User: I have a nanobody aimed at MexR, the multidrug resistance operon repressor from Pseudomonas sp. ATCC 13867. What kind of target is it, and what does the nanobody meet there? These are the starting sequences, numbered sequentially along each chain.

Target sequence: MVDPINRIYIPFTVTAPMTHTVNPELPQALMKVFDHMRESLQDKLCAEGIDLAPPDIRLLELIGADAGQSLQCLGRKLCRDKALVTRKIREMEALGLVRRERNPDDQRSFQLFLTEAGRSIETRTLAILARTHDDLFAPLDDAQQQMLTHLLQQCLPDRTA

Starting nanobody: QVQLVESGGGSVQAGGSLRLSCAASGNTYRIKSMGWFRQGPGKEREGVASIITFYGYTYYTDSVKGRFTISQDNAKNTIYLQMNSLKPEDTAMYFCAGANGVFLVGSPPEIVDYWGRGTQVTVSS

Folding the sequences together gives this model.
């Protein structure tokens, strides 16, 4: 496929003069795709007997990916109010998916870990996410997916490094 | 057809560092997870580190946490394993692994779809 450096030189890329008019169907299409993705994910979670909402799944996955992190670190990754994150951690503890351990280097803070049950759910939800992505974009061939990825990246600030 | 090619193995003294690379070629869009397994003499193959390619989440077996770092360069379809503070018990054949599904460090090797041929890492006392 095309070298990432060469993506900048795609000849049919629209480099039209700056216009202040966006096609209103474009933002509507993006929202519909995201809504469909969330619905599809929720349906698959339900079919597997996983009674957690997508934001709760993300919380679980972030804890699993950085075992032993603090609540403050997790809150920064989620860009969320600490009170909300604290409440969600308590819910996950009550479900037996997360546990806290007092930080041996700082007795006033806790380190967050997944339990065995939490790890099992993490593995299953990551697999469900992969299937959800595959189903969502299955109508697009490889070249179309690459072009769509390139176009969406042009809308983001240069912070991918 | 996906092919995985490892490089970067070799011999090093205890406390030293090595960086392994694994380049994936072929139809790599189907790979949802990649990682490294290792097999020491007379031991079973064990997971060392893994990465979930679509989110970049990384996982490590306990014995390597803080010493090894897995990373990916999607532009090159390559993953890396930076191995610091190497110990003699890290001596093993290291295998690049890829899967169309998700595997984590504790996953059984049977869920891996693609294996590299392996690269030897030897750590001397």
């Amino acid at each position: 496929m095309v070298d990432p450096i060469n993506r900048i030189y795609i000849p049919f890329t629209v480099t039209a003069p700056m216009t202040h008019t966006v096609n209103p169907e474009l933002p509507q299409a993006l929202m519909k795709v995201f809504d469909h993705m969330r619905e599809s994910l929720q349906d698959k979670l339900c079919a597997e007997g996983i009674d957690l909402a997508p934001p709760d799944i993300r919380l679980l996955e972030l804890i699993g990916a950085d075992a032993g992190q603090s609540l403050q670190c997790l809150g920064r990754k989620l860009c969320r109010d600490k009170a909300l994150v604290t409440r969600k951690i308590r819910e996950m503890e009550a479900l037996g998916l997360v546990r806290r351990e007092r930080n041996p280097d700082d007795q006033r803070s806790f380190q967050l870990f997944l339990t065995e049950a939490g790890r099992s759910i993490e593995t299953r939800t990551l697999a469900i996410l992969a299937r959800t992505h595959d189903d969502l974009f299955a109508p697009l061939d490889d070249a179309q997916q690459q072009m769509l990825t390139h176009l969406l990246q042009q809308c983001l600030p240069d912070r991918t490094a | 057809q996906v092919q995985l090619v490892e490089s970067g193995g070799g011999s090093v003294q205890a406390g030293g560092s090595l960086r392994l690379s694994c380049a994936a070629s072929g139809n790599t869009y189907r790979i949802k997870s990649m990682g490294w397994f290792r097999q020491g003499p007379g031991k079973e193959r064990e997971g060392v580190a893994s990465i979930i390619t679509f989110y970049g989440y990384t996982y490590y077996t306990d014995s390597v946490k803080g010493r090894f770092t897995i990373s990916q360069d999607n532009a090159k379809n390559t993953i890396y394993l930076q191995m610091n503070s190497l110990k003699p018990e890290d001596t093993a054949m290291y295998f690049c692994a890829g899967a169309n599904g998700v595997f984590l460090v504790g996953s059984p090797p049977e869920i891996v779809d693609y294996w590299g041929r392996g690269t030897q890492v030897t750590v001397s006392s």

Reply: MexR is a DNA-binding repressor of the MarR family, and the sequence shown may be one domain of it. The site is mostly helical. It mixes greasy residues (Leu126, Leu129, Ala130) with acidic ones (Glu61, Glu122, Asp134, Asp142). In the starting model, the binder's Tyr29 and Lys32 in CDR1 reach Gln146 and Asp134, a row of CDR2 side chains from Ile52 to Tyr59 covers the middle, and Val102 and Leu104 in CDR3 rest near Leu126 and Thr123. Nothing here is measured: the structures are modelled, and every effect on binding comes from a computed interface score.

User: The first design combines I52T, F54V, Y59F and L104M. In the starting binder, Ile52 touches the target's Leu126, Phe54 lies against Leu129, Ala130 and His133, Tyr59 hydrogen-bonds to Glu122, and Leu104 meets Thr123. If it were built, would you predict that it beats the starting binder?

Reply: Probably not; it is predicted to fall far short, so the starting binder remains the running best. The model no longer settles on a reliable placement, so there are no new contacts to read. One likely factor is that Phe59 lacks the hydroxyl Tyr59 has, and so cannot keep the hydrogen bond to Glu122. The four changes can't be separated.

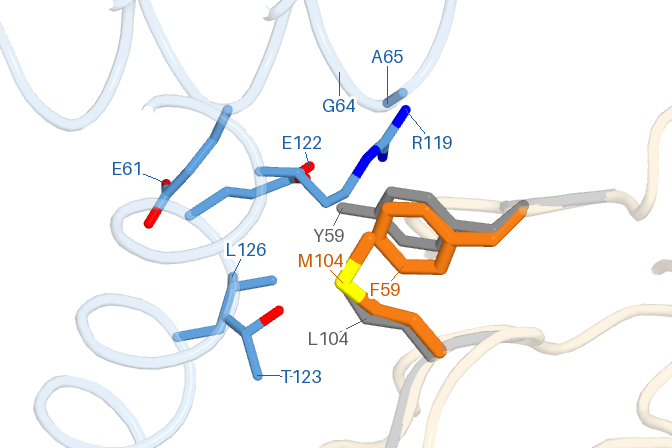
Y59F and L104M in close-up, with the old side chains in gray, the new ones in orange and target residues including Glu122, Thr123 and Leu126 in blue. Here and below, any dashes link polar atoms that lie close in one sampled model; the text goes by what most predictions agree on, which may be fewer bonds.

User: Next come Y29R, Y59R and S107T, again on the starting binder. Tyr29 packs against the target's Asp142 and Gln146 and hydrogen-bonds to Gln146. Tyr59 touches Gly64, Ala65 and Glu122. Ser107, in CDR3, has no steady contact. Would you expect these substitutions to help the binder engage MexR?

Reply: Yes, the prediction is that they help, and all three are carried forward. Arg29 forms a salt bridge with Asp142 and a hydrogen bond to Gln145. Arg59 forms one with Glu122 and hydrogen-bonds to the backbone of Gly64, while Thr107 now packs on Arg119. Placing positive charge opposite two acidic residues probably contributes, though the design doesn't show which substitution matters most.

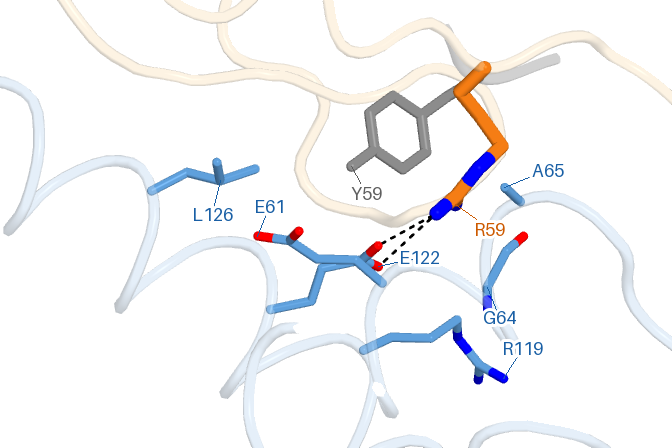
Y59R beside the target's Gly64, Ala65 and Glu122.

User: On that new running best, take F54A, G101E, L104F and I111P. Phe54 still covers Leu129, Ala130 and His133, and Leu104 now rests on Glu122. Gly101 and Ile111, both in CDR3, touch nothing steadily. A colleague thinks this variant would bind more poorly than the running best. Do you agree?

Reply: No, it is predicted to bind more strongly, and all four substitutions are kept. Phe104 reaches Glu122, Thr123 and Leu126, which fits a larger aromatic side chain beside a partly greasy patch. Ala54 loses its contacts, but neighboring Tyr55 now packs on His133 and hydrogen-bonds to it. Glu101 and Pro111 still touch nothing steadily, so the contacts don't show what they add, if anything.

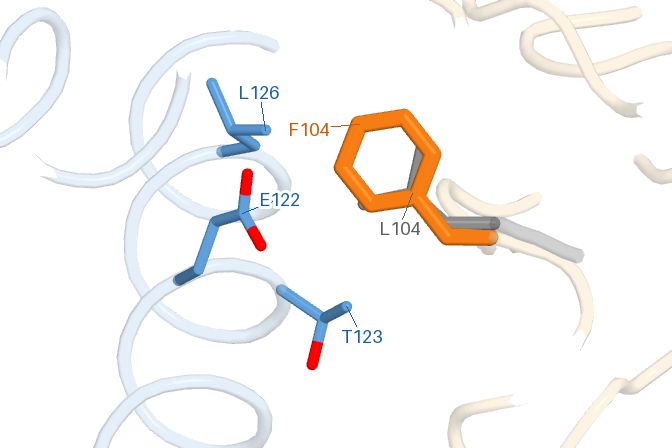
L104F near the target's Glu122, Thr123 and Leu126.

User: Now Y57R, R59Y, V102P and T107G. Tyr57 packs on the target's Glu61 and Leu126, Arg59 holds Glu122 and the backbone of Glu61 and Gly64, Val102 lies on Leu126 and Ala127, and Thr107 touches Arg119 and Thr123. Is predicted binding higher or lower afterwards?

Reply: Lower, by a large margin, so none of the four is kept. The modelled interface loses its definition. R59Y gives up the positive charge facing Glu122, which may be part of the cause, but three other contact positions change with it.

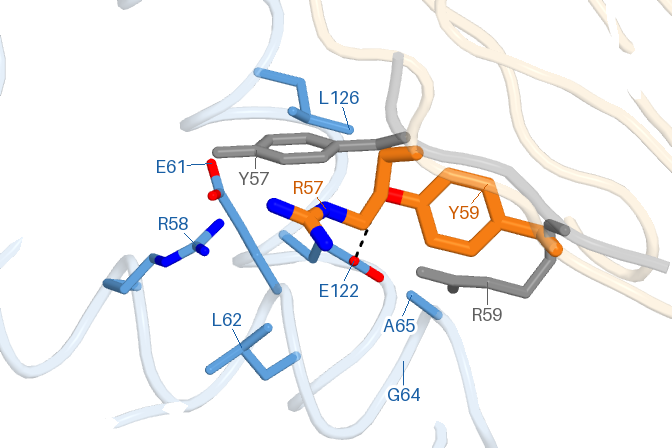
Y57R and R59Y, with the target's Glu61, Gly64, Glu122 and Leu126 among the residues drawn.

User: The next set is R29Y, K32Y, Y55R and F104L. Arg29 and Lys32 pair with the target's Asp142 and Asp134. Tyr55 packs on Leu129 and His133 and hydrogen-bonds to His133 and the backbone of Ala130. Phe104 covers Glu122, Thr123 and Leu126. Does this combination damage predicted binding?

Reply: It does, severely, and the running best is unchanged. No dependable arrangement emerges for the four new side chains. The likeliest chemical cost is in CDR1, where two positive charges facing acidic residues are both replaced by neutral tyrosines.

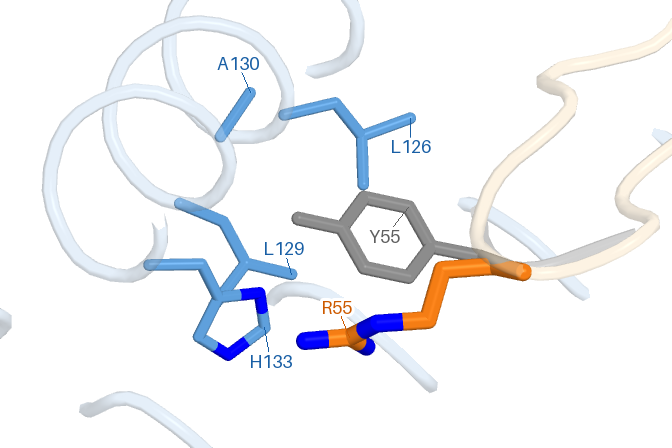
Y55R against the target's Leu129, Ala130 and His133.

User: Here is a single substitution, Y57E. Tyr57 sits in CDR2 against the target's Glu61 and Leu126. If this variant were made, would you expect it to lose grip on MexR?

Reply: Yes, its grip is predicted to loosen greatly, and Tyr57 stays. Because nothing else changes, the predicted loss belongs to this one position. Glu57 finds no stable place in the model. A plausible reason is that it swaps an aromatic ring for a negative charge close to Glu61, which is also negative.

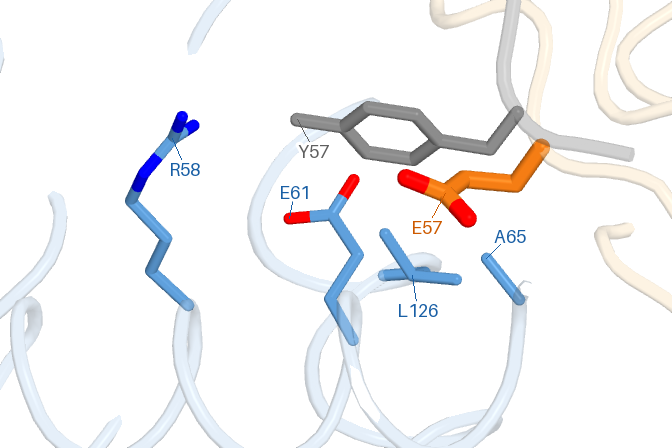
Y57E, with the target's Glu61, Ala65 and Leu126 nearby.

User: What about R29K, V102A and T107V together? Arg29 bridges to Asp142, Val102 packs on Leu126 and Ala127, and Thr107 lies against Arg119 and Thr123. Would this variant be predicted to beat the running best?

Reply: Probably not; the prediction is much weaker binding, and the three are dropped. The interface again can't be placed reliably. Lys29 keeps the positive charge, so losing charge is not the explanation here. Ala102 is smaller than valine and may offer less surface to Leu126 and Ala127, but the blame can't be assigned within the set.

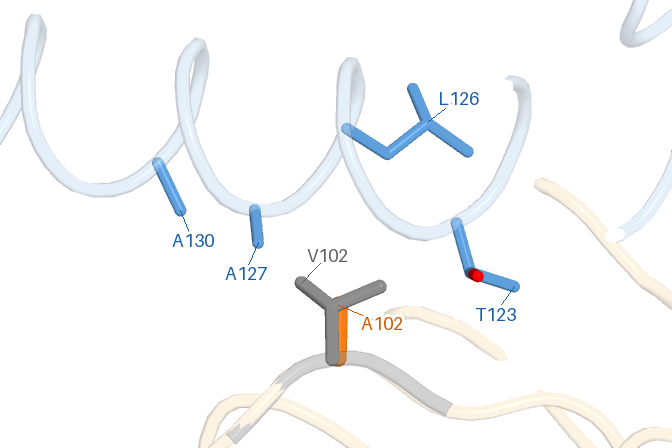
V102A beside the target's Leu126 and Ala127.

User: Next, R29H, K32V, Y57W and R59Q. This touches three charged contacts, Arg29 with Asp142, Lys32 with Asp134 and Arg59 with Glu122, plus Tyr57 on Glu61 and Leu126. Would you expect it to help the binder engage the target?

Reply: No, it is predicted to hinder engagement badly, so the running best stands. The model offers no trustworthy contacts for the new residues. Val32 and Gln59 carry no charge, so the attraction to Asp134 and Glu122 is probably weakened. Trp57 is still aromatic, yet that doesn't rescue the set.

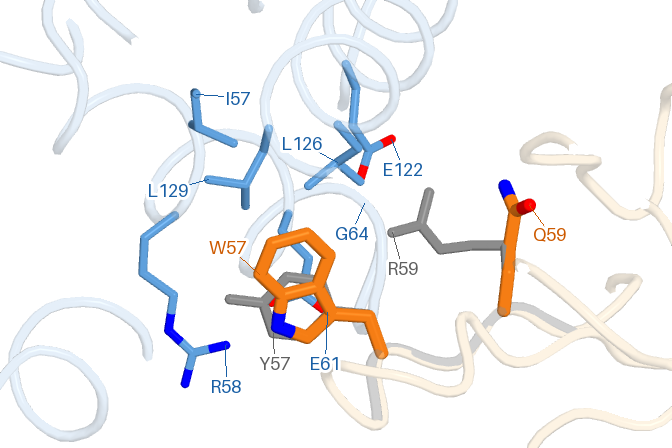
Y57W and R59Q, with the target's Glu61, Gly64, Glu122 and Leu126 among those drawn.

User: My colleague expects R29S, I52M and F104P to bind more poorly than the running best. Arg29 pairs with Asp142, Ile52 touches Leu126, and Phe104 spans Glu122, Thr123 and Leu126. Is that your reading too?

Reply: Yes, your colleague's view matches the prediction, and the drop is large. Nothing is carried forward. The binder has no well-defined seat in this model. Pro104 lacks the aromatic ring that covers Thr123 and Leu126, which is one likely cost, alongside the charge lost at position 29.

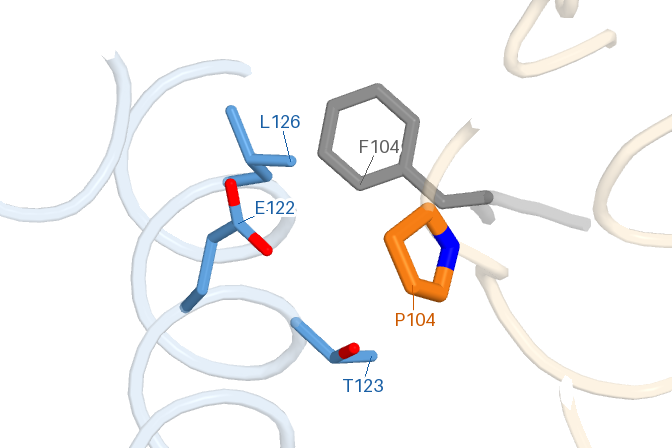
F104P near the target's Glu122, Thr123 and Leu126.

User: Consider Y55F, T58R and F104M. Tyr55 packs on Leu129 and His133 and hydrogen-bonds to His133 and the backbone of Ala130. Thr58 only grazes Ala65, and Phe104 covers Glu122, Thr123 and Leu126. Is predicted binding lower or higher?

Reply: Much lower, so the running best is kept. This time the contacts can be read. Phe55 still packs on Leu129, Ala130 and His133, and adds Leu126, but both hydrogen bonds are gone, as expected without the hydroxyl. Met104 keeps only Glu122, and Thr107 loses Thr123. Arg58 grazes Ala65 just as threonine did. The shares of the loss remain unknown.

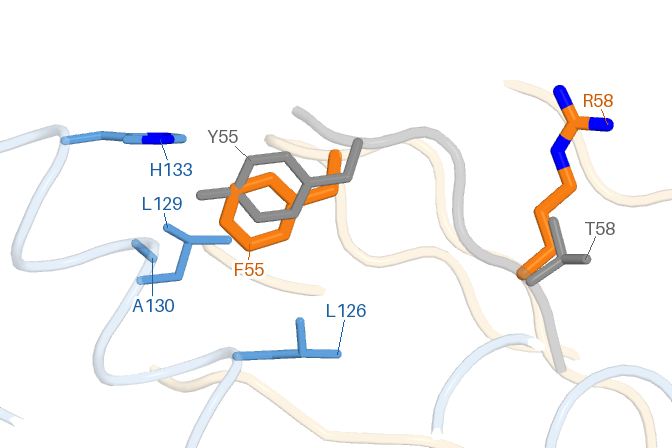
Y55F and T58R, with the target's Leu126, Leu129, Ala130 and His133.

User: Then K32N, I52V, V102I and F104L. Lys32 pairs with Asp134, Ile52 packs on Leu126, Val102 on Leu126 and Ala127, and Phe104 on Glu122, Thr123 and Leu126. Three of these swap one greasy residue for another. Does the set damage predicted binding?

Reply: It does, and heavily, so none is adopted. The model doesn't converge on a clear interface. Asn32 is neutral and can't replace lysine's salt bridge to Asp134, which may matter. How much the milder greasy swaps contribute is unclear.

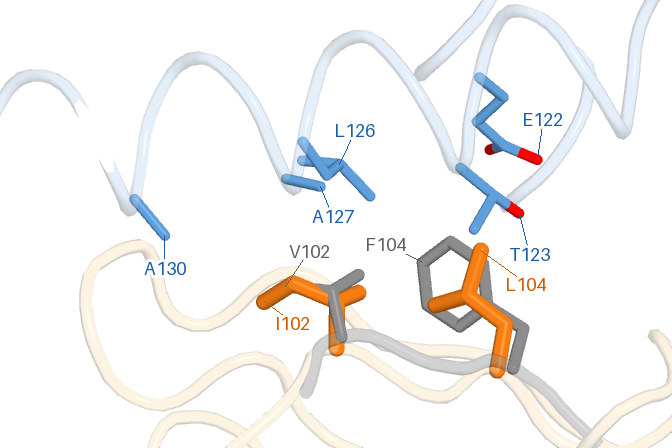
V102I and F104L around the target's Thr123, Leu126 and Ala127.

User: Now T58E alone. Thr58 is in CDR2 and does little more than brush the target's Ala65. Would you predict that this variant loses its grip?

Reply: No, its grip is predicted to tighten, and Glu58 joins the running best. As a lone substitution, it gets the credit for the predicted gain. The contacts don't explain it, though: Glu58 grazes Ala65 no more firmly than threonine did.

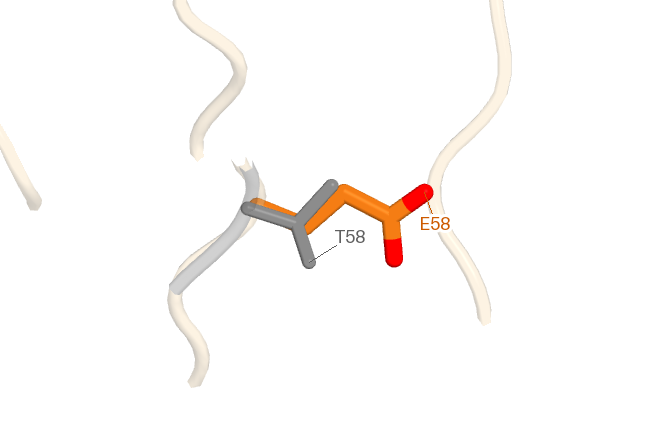
T58E in CDR2, with no target residue close enough to be drawn.

User: With Glu58 in place, try R29G, Y55R, Y57V and T107Y. Arg29 bridges to Asp142, Tyr55 packs on Leu129, Ala130 and His133 with its two hydrogen bonds, Tyr57 sits on Glu61 and Leu126, and Thr107 on Arg119 and Thr123. Would it be predicted to beat the running best?

Reply: Most likely not; it falls far behind in the prediction, and the running best is retained. The new side chains have no settled positions. Two aromatic rings leave the middle of CDR2 at once, which probably strips cover from Leu126 and Leu129, though the other two changes may also hurt.

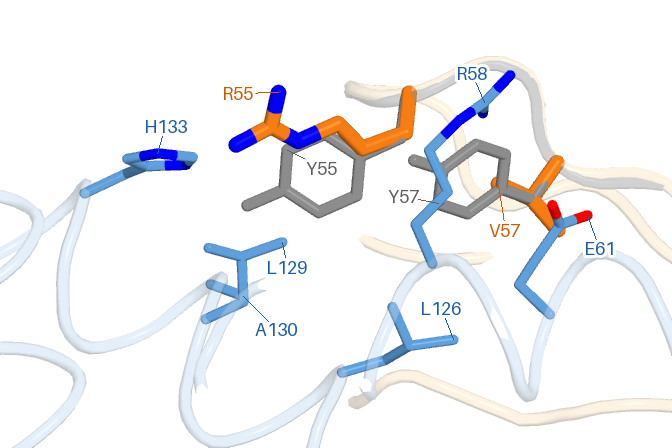
Y55R and Y57V against the target's Glu61, Leu126, Leu129 and His133.

User: How about R29H, I52M and Y57N? The old residues meet Asp142, Leu126, and Glu61 with Leu126, respectively. Should this help engagement?

Reply: No, it is predicted to hinder it strongly, and all three are set aside. The modelled interface is too uncertain to describe. Asn57 is small and polar where an aromatic ring had covered Leu126, a likely weakness, but not one this set isolates.

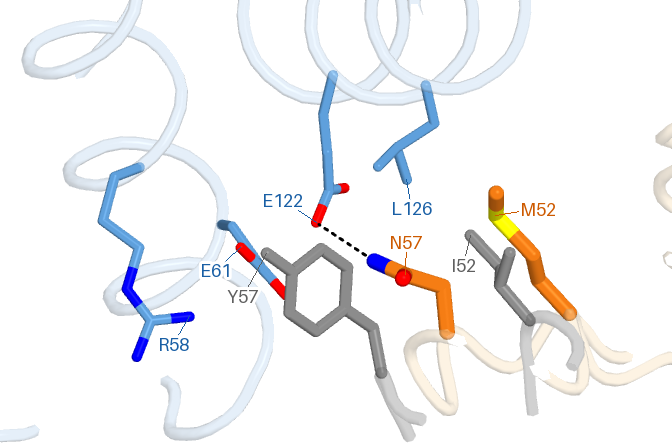
I52M and Y57N near the target's Glu61, Glu122 and Leu126.

User: The next design, R29Y, R59Y and F104L, returns three positions to their starting residues. Arg29 pairs with Asp142, Arg59 with Glu122 and the backbone of Gly64, and Phe104 packs on Glu122 and Leu126. My colleague predicts poorer binding than the running best. What do you think?

Reply: Your colleague is right as far as the prediction goes: binding is much poorer, and the reversions are rejected. The interface loses its clear placement. Removing two positive charges from opposite Asp142 and Glu122 is a likely contributor, with the loss of the Phe104 ring possibly adding to it.

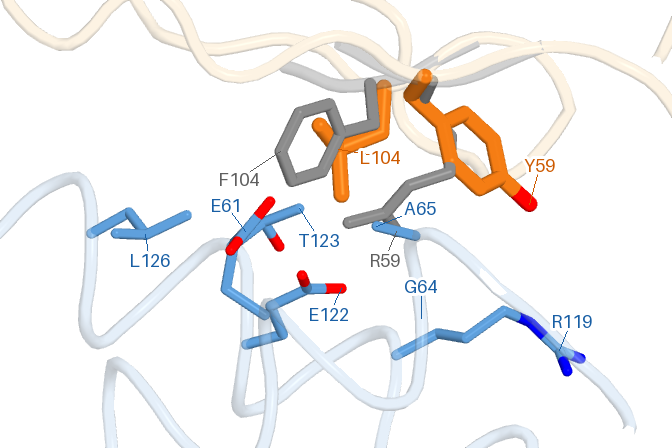
R59Y and F104L, with the target's Gly64, Glu122, Thr123 and Leu126 among those drawn.

User: And T28I by itself? Thr28, in CDR1, has no steady contact with MexR. Is predicted binding higher or lower?

Reply: Neither; it is essentially the same, so threonine stays. Ile28 makes no steady contact either. Lys32 gains some packing on Ala130, with no clear predicted benefit.

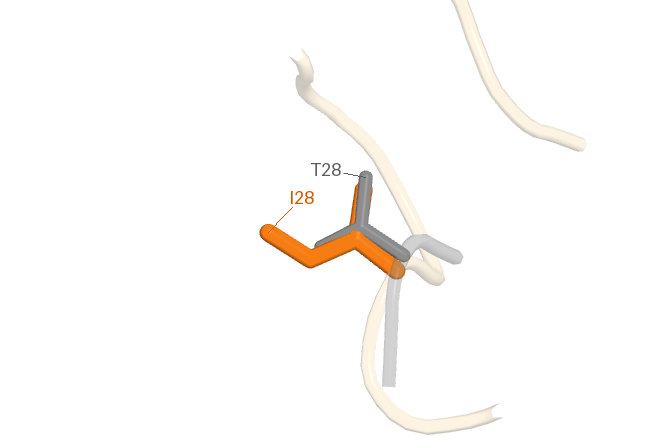
T28I in CDR1, with no target residue close enough to be drawn.

User: That was the last design. Which is the best overall, and how does it differ from the start?

Reply: The best is the T58E design. It carries Y29R, F54A, T58E, Y59R, G101E, L104F, S107T and I111P, and is predicted to bind far better than the starting nanobody.

Final nanobody: QVQLVESGGGSVQAGGSLRLSCAASGNTRRIKSMGWFRQGPGKEREGVASIITAYGYERYTDSVKGRFTISQDNAKNTIYLQMNSLKPEDTAMYFCAGANEVFFVGTPPEPVDYWGRGTQVTVSS

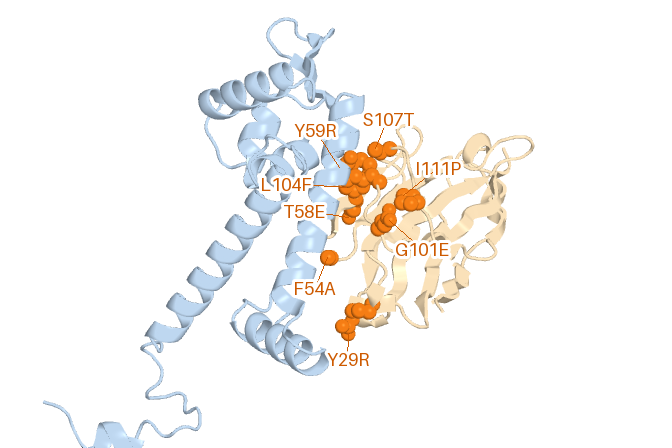
The whole final complex, with MexR in pale blue, the nanobody in pale orange and the side chains changed from the start as orange spheres.

User: So what does this target want from a binder?

Reply: The predictions favor positive charge facing the acidic residues: Arg29 for Asp142, Lys32 for Asp134 and Arg59 for Glu122. Every design that replaces one of these scores far worse, even with R29K, but always alongside other changes, so each residue's share is uncertain.

Between those charges, the predictions favor greasy and aromatic cover. Ile52, Tyr57, Val102 and Phe104 all meet Leu126, and Tyr55 serves Leu129, Ala130 and His133 while adding hydrogen bonds. Tyr57 has the firmest support, because Y57E fails alone; a negative charge there is best avoided. At 52, 55, 102 and 104, changes to the final residues appear only in poorly predicted combinations, so keeping them is the cautious choice. The same holds for Thr107, which packs on Arg119 and Thr123.

Contact alone is not a full guide. Phe54 gives way to alanine within an improved set, T58E helps without a visible new contact, and T28I changes little. The predictions therefore favor protecting the charged pairs and the aromatic center, and testing edge positions one at a time.